# A two-helix minibinder against a Vagococcus recombinase

The target is a recombinase family protein from uncultured Vagococcus sp.

Target sequence: MTVFGYARKDYPSQIAIQLNKLMTYNCEKVFVENQSFNEESELKEVLGELRQKDVLVVDSLAVFGKRIKKLTELLKMLEKRQIRLISVTEALDTMEPWSFATTAEVLCSVDSECQSQYTKERLAISKSNGQHLGRPTIKRQTIEEIQRLHHQHKLNYREISLACGVSLGSVHKYISYDLAQESQ

Starting binder: NEEEEEEEEEEEMEEEEEEIRELFSFLFELKVKRSGLSEEEVKKARKKHDKFLESVLEVRRELHNQ

Computed backbone of the complex, before any changes:
């Protein structure tokens, strides 16, 4: 059993980040695509060196630069050859259990329409929740301070209003505001 | 022609969805192969998988039409 890594220079992430993740897998060798996005010479070389029960490790399925149909063909070929595939970003390991969330992450990694549409949906939800006229008047930092003063320092709403320089209505509005929702 | 263009777009969307279904199906079958689940557990897991996949495709379709 031999472990090989495969990476693509600065896609989807910086090559240093990819290599740091791959270092934890004790790779015998890491093959790095160093050319245009459609270059596959290093992929062909690693596939030629892989043997039955060997392991291929990538940071993300996106490094293969393949559309869904071609990616599915590659995955089927690796399984037929009994090659274990580990993809770190999606938490996919073809020899270990994974969640349905991993399947969604795989889709998001390889289908730009799904990735783009999810981003647009998040932006639309953010705009709808705040409406473009109602959101920009108070900064995230102030919302964080409102919540910190309430939860950590146990200030009442009037005290928070005075300390943050905001109206009492704003304190009521933002005291339970979900800040994770806004980061989208 | 407008009717022909709508028909071509619908066919293209159906092809893309079939590719997504094939990927999801392959990953599901591989997961089951490694899991050691009973036939009843696989049947329940397949229902969950199919329901999740259809909801993903529905959201994708709705966003595409906006």
């Amino acid at each position: 059993m031999t472990v090989f890594g495969y990476a693509r220079k600065d896609y989807p992430s910086q090559i240093a980040i990819q290599l740091n993740k791959l270092m934890t897998y004790n790779c015998e060798k890491v093959f790095v695509e160093n050319q245009s996005f459609n270059e596959e010479s290093e992929l062909k070389e690693v596939l030629g060196e892989l043997r039955q029960k060997d392991v291929l490790v990538v940071d993300s399925l996106a490094v293969f630069g393949k559309r869904i149909k071609k990616l599915t063909e590659l995955l089927k070929m690796l399984e037929k050859r009994q090659i274990r595939l580990i993809s770190v970003t999606e938490a996919l390991d073809t020899m270990e259990p994974w969640s349905f969330a991993t399947t969604a992450e795989v889709l998001c990694s390889v289908d730009s329409e799904c990735q783009s549409q999810y981003t647009k949906e998040r932006l639309a939800i953010s705009k709808s929740n705040g409406q473009h006229l109602g959101r920009p008047t108070i900064k995230r930092q102030t919302i964080e301070e409102i919540q910190r003063l309430h939860h950590q320092h146990k200030l009442n709403y009037r005290e928070i209003s005075l300390a943050c320089g905001v109206s009492l209505g704003s304190v009521h509005k933002y005291i339970s505001y979900d800040l994770a929702q806004e980061s989208q | 022609n407008e009717e022909e263009e709508e028909e071509e777009e619908e066919e293209e969307m159906e092809e893309e969805e079939e590719e997504i279904r094939e990927l999801f199906s392959f990953l599901f079958e591989l997961k089951v192969k490694r899991s050691g689940l009973s036939e009843e557990e696989v049947k329940k897991a397949r229902k969950k998988h199919d329901k999740f996949l259809e909801s993903v495709l529905e959201v994708r379709r709705e966003l595409h039409n906006q």

Every structure and outcome here is a computed prediction, and none has been measured.

## The hydrophobic face of helix 1

We begin with Phe28→Lys in the binder's helix 1 and Lys48→Gln in helix 2. This mutant scores far below the starting design, our template, and has no reliable placement. Phe28 makes no lasting target contact, while Lys48 lies against the target's Phe100. Losing that contact, or an aromatic ring that supports the binder's fold, could be responsible.

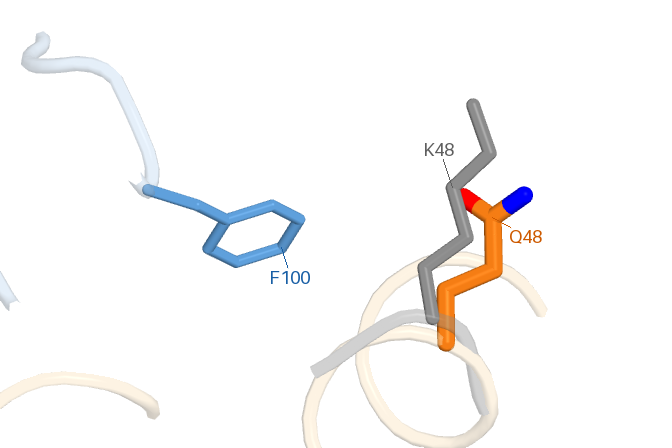
Lys48→Gln beside the target's Phe100, overlaid on the template's pose, with the old side chain gray, the new one orange and target residues blue. The close-ups each come from a single predicted structure, whose polar contacts are dashed; the discussion ignores those that don't recur across predictions.

With Glu16→His and Leu30→Asn, both in helix 1, the mutant ranks far lower and cannot be docked convincingly. The first edit removes a negative charge near the target's Glu113, which sounds helpful. But Leu30 nestles against the target's Glu79, Thr94 and Trp98, where a polar amide is probably a poor substitute.

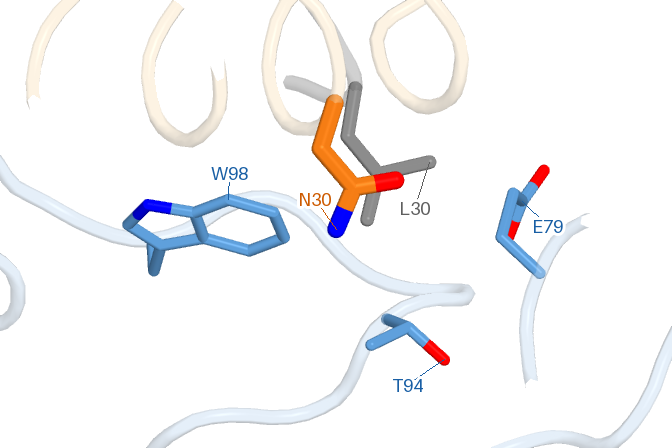
Leu30→Asn overlaid on the template's pose, with the target's Glu79, Thr94 and Trp98.

Now take Leu23→Ile in helix 1 and Leu63→Ala in helix 2. The modelled interaction gets much weaker, and no clear binding mode emerges. In the template, Leu23 meets the target's Ile68, and Leu63 its Gln117. Isoleucine branches closer to the backbone and alanine has less reach, so either could spoil the fit.

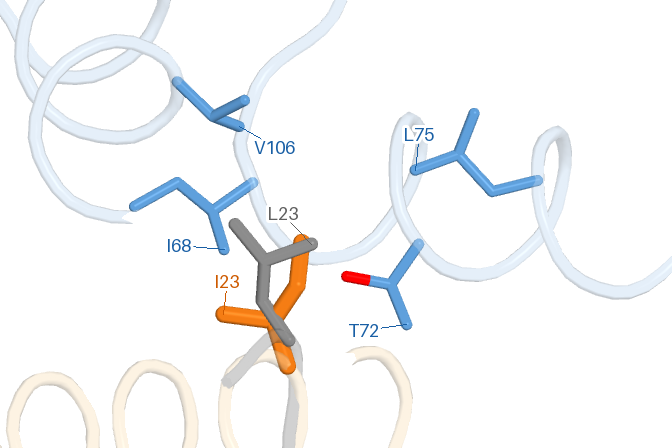
Leu23→Ile overlaid on the template's pose, among the target's Ile68, Thr72, Leu75 and Val106.

## Along the target's Lys76 and Leu107

Glu22→Asp in helix 1, with Val56→Tyr in helix 2, scores above the template. Asp22 keeps the salt bridge to the target's Lys76. Val56 only grazes the target, whereas Tyr56 rests against its Leu107, Cys114 and Leu123 and hydrogen-bonds to its Asp111. A ring with a polar tip plausibly suits this mixed surface, though the pose shifts and neither edit is tested alone. Both enter the template.

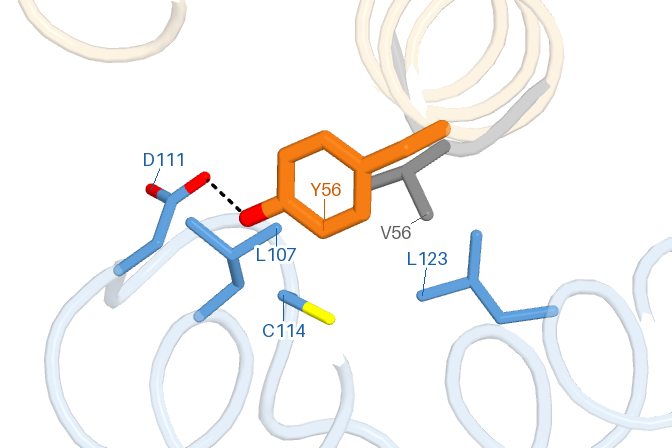
Val56→Tyr, with the old binder overlaid on the new pose, near the target's Leu107, Asp111, Cys114 and Leu123.

Glu19→Trp in helix 1 and Gln66→Arg at the binder's tail give a mutant that ranks far lower. Trp19 leans on the target's Lys69, as the glutamate does, while Arg66 loses a faint contact with the target's Arg158. The pose shifts. An acid may suit the lysine better than a bulky ring does.

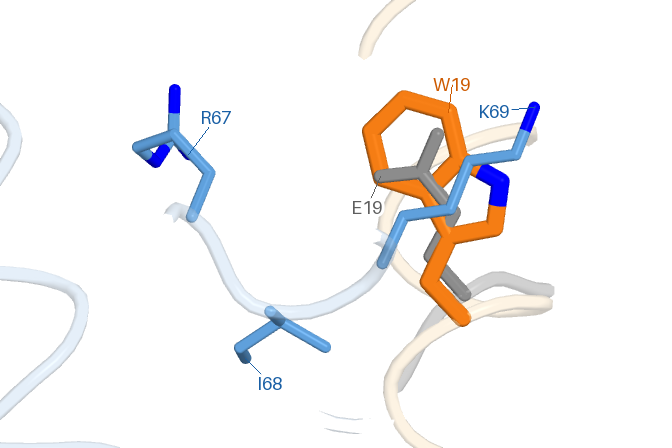
Glu19→Trp beside the target's Arg67, Ile68 and Lys69.

Next come Phe26→Leu and Lys48→Ala, and the modelled interaction gets far weaker, leaving the placement uncertain. Phe26, in helix 1, spreads across the target's Leu75, Lys76 and Glu79, and leucine may be too small to cover them. Lys48 only brushes the target's Phe100 in this template, but we cannot clear that edit of blame.

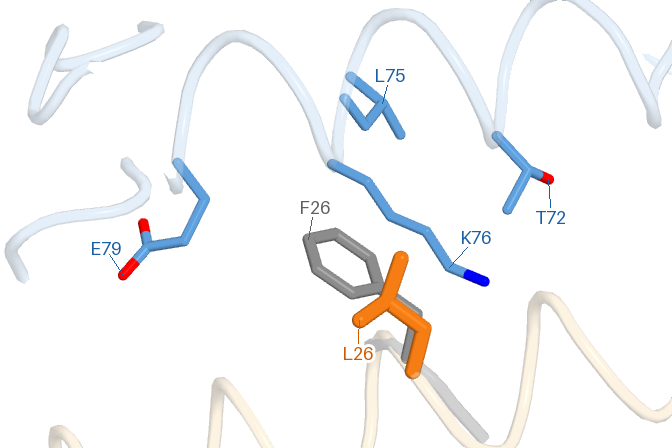
Phe26→Leu overlaid on the template's pose, with the target's Thr72, Leu75, Lys76 and Glu79.

Asp22→Glu and Leu23→Phe leave the ranking about level, so the template stays. Either acid pairs with the target's Lys76. In a shifted pose, Phe23 extends beyond the target's Ile68 to Leu71, Thr72, Leu75, Val106, Leu107 and Val110. This hydrophobic pocket seems to have room for a ring, yet the added contacts bring no net gain.

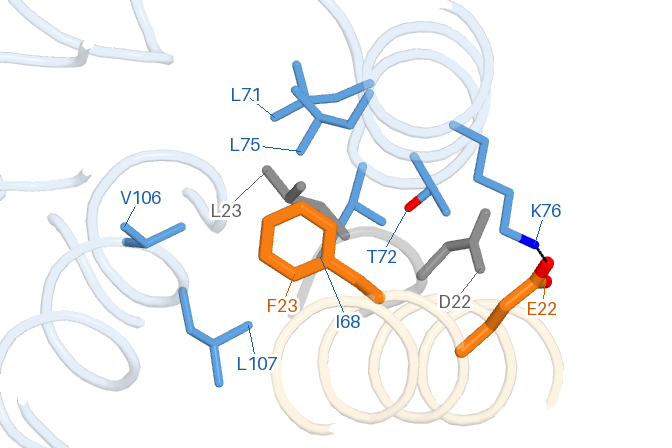
Leu23→Phe and Asp22→Glu, with target residues including Ile68, Leu75, Lys76 and Leu107.

## Around the target's Trp98 and Phe100

Leu27→Val in helix 1 and Phe52→Tyr in helix 2 score far below the template. As the pose shifts, Val27 stays on the target's Trp98 but trades Val106 for Thr103. Tyr52 keeps the phenylalanine's partners, the target's Phe100 and Ala104. Valine's shorter reach, or a hydroxyl in nonpolar surroundings, might explain the drop.

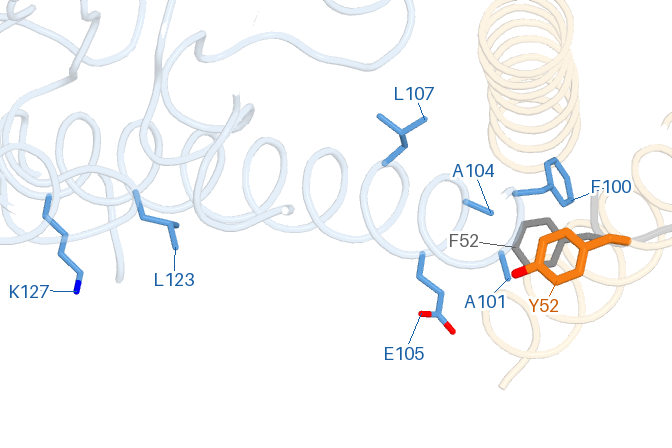
Phe52→Tyr, with target residues including Phe100, Ala104 and Leu107.

For His49→Tyr and Phe52→Met, both in helix 2, the modelled interaction is essentially unchanged. Both new side chains hold on to the target's Phe100 and reach its Thr103, while position 52 lets go of Ala104. Flexible, nonpolar methionine can apparently stand in for the ring, at least alongside Tyr49.

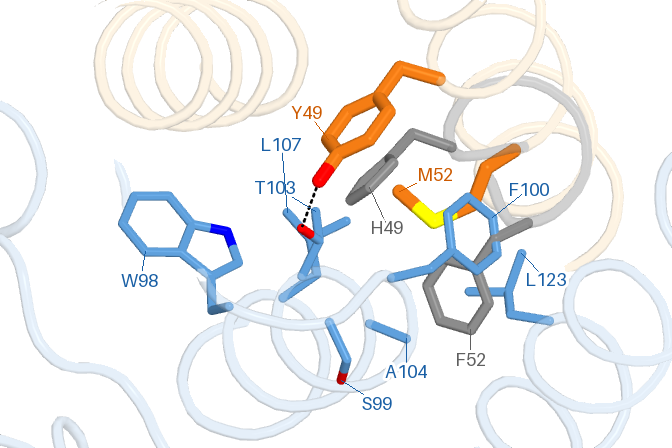
Phe52→Met and His49→Tyr, with target residues including Phe100, Thr103 and Ala104.

The mutant carrying Arg34→Glu and Glu54→Arg ranks far lower. Arg34, late in helix 1, forms a salt bridge with the target's Glu79, hydrogen-bonds to its Thr94 backbone and lies along its Met95. Glu34 offers just a hydrogen bond to the target's Trp98, in a different pose. Position 54 in helix 2 stays clear of the target, so the charge reversal near Glu79 is the likelier cause.

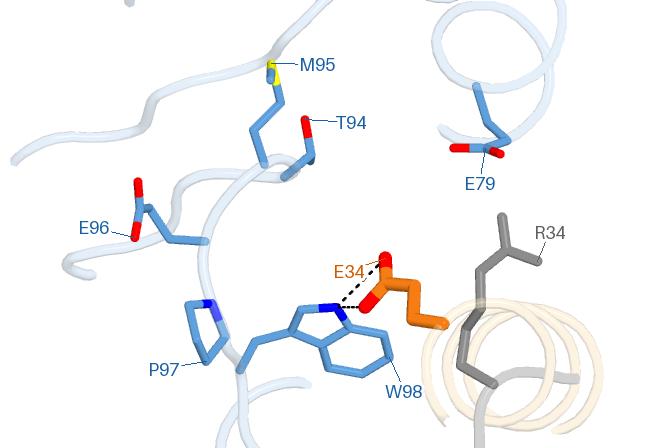
Arg34→Glu beside the target's Glu79 and its loop from Thr94 to Trp98.

Under Leu23→Glu and Leu27→Ala, the modelled interaction gets much weaker, with no dependable docking. These helix 1 leucines cover the target's Ile68, Trp98 and Val106. Putting a charge into that hydrophobic patch while shrinking its neighbour probably undermines the core of the interface.

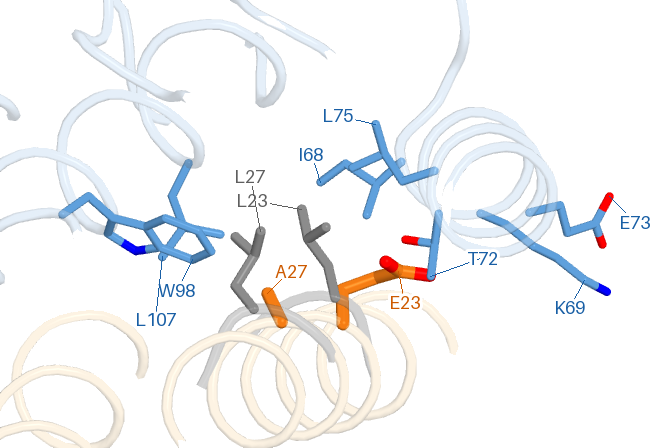
Leu23→Glu and Leu27→Ala overlaid on the template's pose, with target residues including Ile68, Leu75 and Trp98.

## Along the two helices

Glu62→Trp and Asn65→Gln, at the far end of helix 2, score about even with the template. Neither original residue engages the target consistently. The pose shifts and Trp62 finds the target's Gln141 and Thr142, while Gln65 remains free. Such peripheral contact seems to add little.

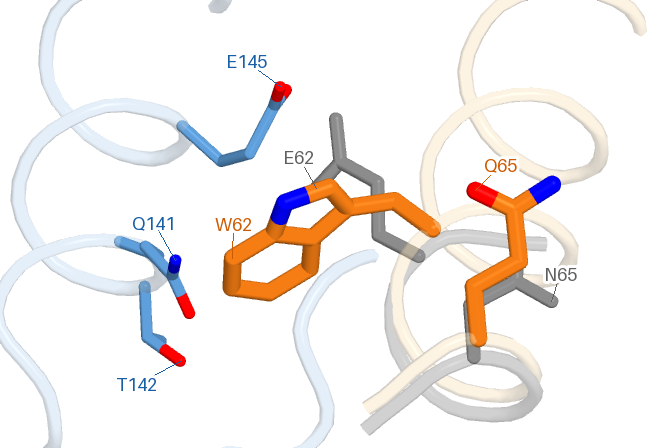
Glu62→Trp and Asn65→Gln, with the old binder overlaid on the new pose, near the target's Gln141, Thr142 and Glu145.

His49→Asn with Ser55→Ala, also in helix 2, makes no real difference to the ranking. Asn49 only skims the target's Phe100, where histidine sits snugly, and position 55 has no lasting partner either way. Together with the tyrosine result, this suggests that position 49 is forgiving.

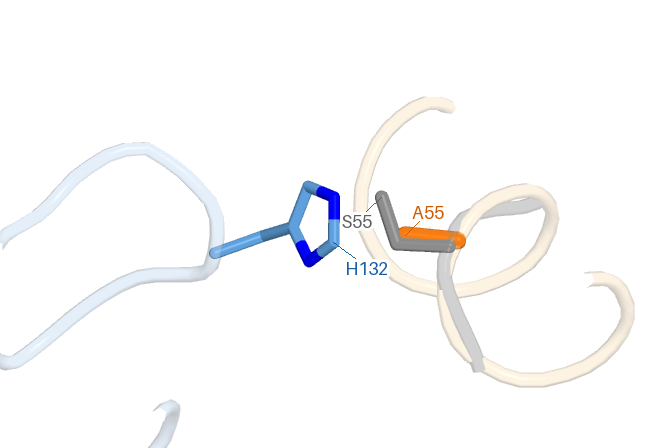
Ser55→Ala, with the old binder overlaid on the new pose, near the target's His132.

Back in helix 1, Phe26→Glu and Leu30→Ile rank far lower and yield no trustworthy complex. Both original residues touch the target's Glu79, with Phe26 also covering its Leu75 and Leu30 its Trp98. The edits bring a like charge toward Glu79 and reshape the adjoining hydrophobic surface, and either could be costly.

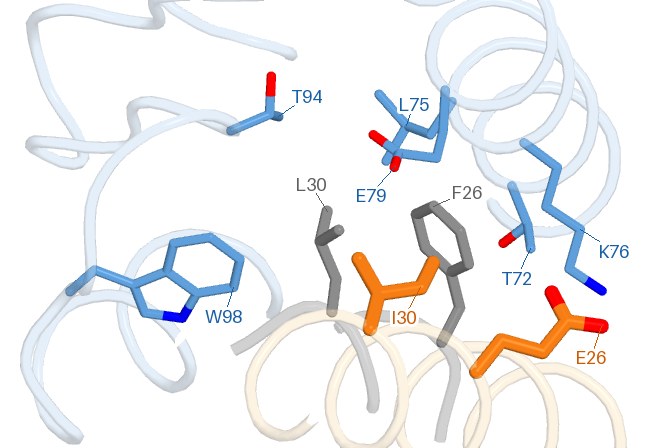
Phe26→Glu and Leu30→Ile overlaid on the template's pose, with target residues including Leu75, Glu79 and Trp98.

Glu19→Tyr in helix 1 plus Lys51→Tyr in helix 2 scores far below the template, without a settled placement. Lys51 has no regular target partner, while Glu19 lies against the target's Lys69. As with tryptophan, replacing the acid by a ring may be the trouble, although a second edit again clouds the comparison.

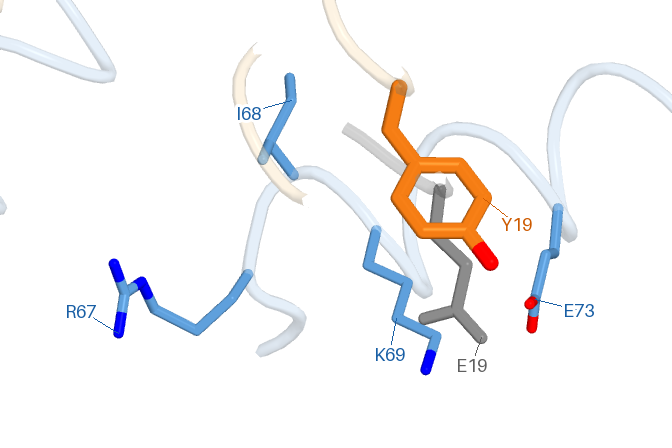
Glu19→Tyr overlaid on the template's pose, near the target's Arg67, Ile68, Lys69 and Glu73.

The modelled interaction gets weaker with Arg60→Ile and Glu62→Arg in helix 2. Arg60 lies along the target's Asp111 and Glu113 and forms a salt bridge with Asp111. In the shifted pose, Ile60 touches the target's Cys114 instead, and Arg62 pairs with its Glu121. The new bridge apparently does not make up for the old one.

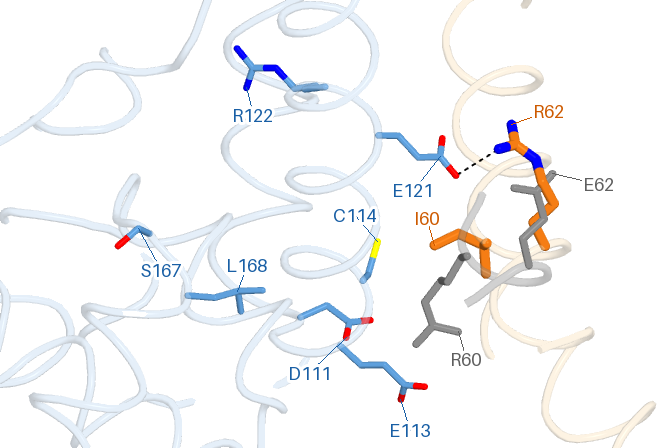
Arg60→Ile and Glu62→Arg, with target residues including Asp111, Glu113, Cys114 and Glu121.

## Beside the target's Trp98 loop

With Lys31→Ile in helix 1 and Asn65→Gln in helix 2, the ranking holds steady. The pose shifts, but Ile31 rests on the target's Trp98 just as lysine does, and Gln65 again finds no partner. That contact seems to need a carbon surface more than a charge.

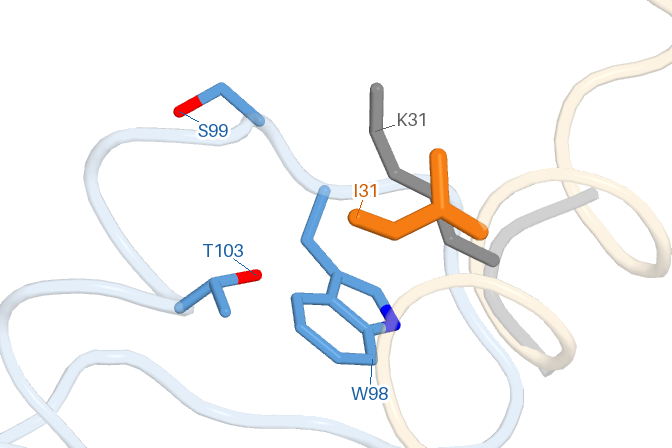
Lys31→Ile beside the target's Trp98, Ser99 and Thr103.

Lys31→Tyr, paired with Val59→Asn in helix 2, ranks higher and becomes the template. Tyr31 extends from the target's Trp98 to its Ser99 and Phe100, while Asn59 gives up valine's contact with its Leu123. The pose shifts, bringing the binder's Ile20 onto the target's Leu107 and Tyr56 onto its Cys108. A ring spanning two aromatic target residues is an appealing explanation, but the edits are not separated.

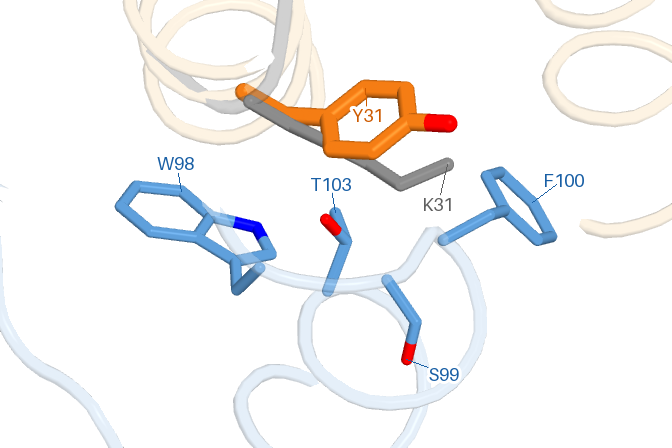
Lys31→Tyr, with the old binder overlaid on the new pose, beside the target's Trp98, Ser99, Phe100 and Thr103.

## What this target wants

That mutant is the best overall, carrying Glu22→Asp, Lys31→Tyr, Val56→Tyr and Val59→Asn. It ranks far above the start, and its interface is predicted with confidence.

Final binder: NEEEEEEEEEEEMEEEEEEIRDLFSFLFELYVKRSGLSEEEVKKARKKHDKFLESYLENRRELHNQ

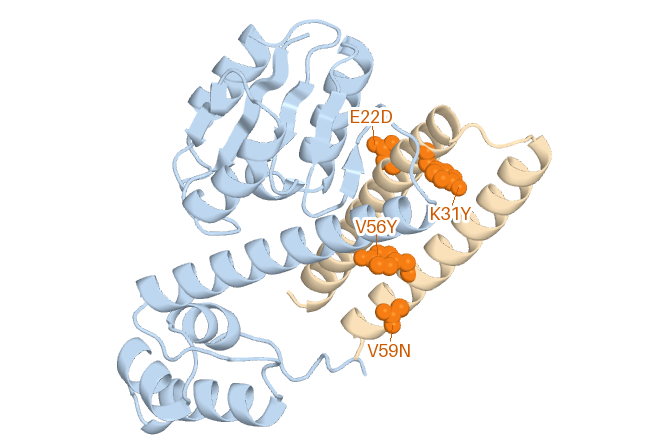
The final complex, with the target pale blue, the binder pale orange and side chains that differ from the start as orange spheres.

The predictions favor a hydrophobic face on helix 1, with Ile20, Leu23, Phe24, Phe26, Leu27 and Leu30 covering the target's Ile68, Leu75, Trp98, Val106 and Leu107. On helix 2, Lys48, His49 and Phe52 gather around the target's Phe100, with position 49 the most tolerant. Tyrosines at binder positions 31 and 56 accompany the gains, one reaching the target's Trp98 and Phe100, the other its Leu107 and Asp111.

Around that core, the models favor complementary charges: binder acids at 19 and 22 by the target's Lys69 and Lys76, Lys33 and Arg34 by its Glu79, and Arg60 by its Asp111.

Since the edits come in pairs, the warnings are inferences. The predictions disfavor shrinking the helix 1 hydrophobic residues, making them polar or swapping its leucines for β-branched side chains. They also argue against rings at position 19 and against giving up the arginines that face the target's acids.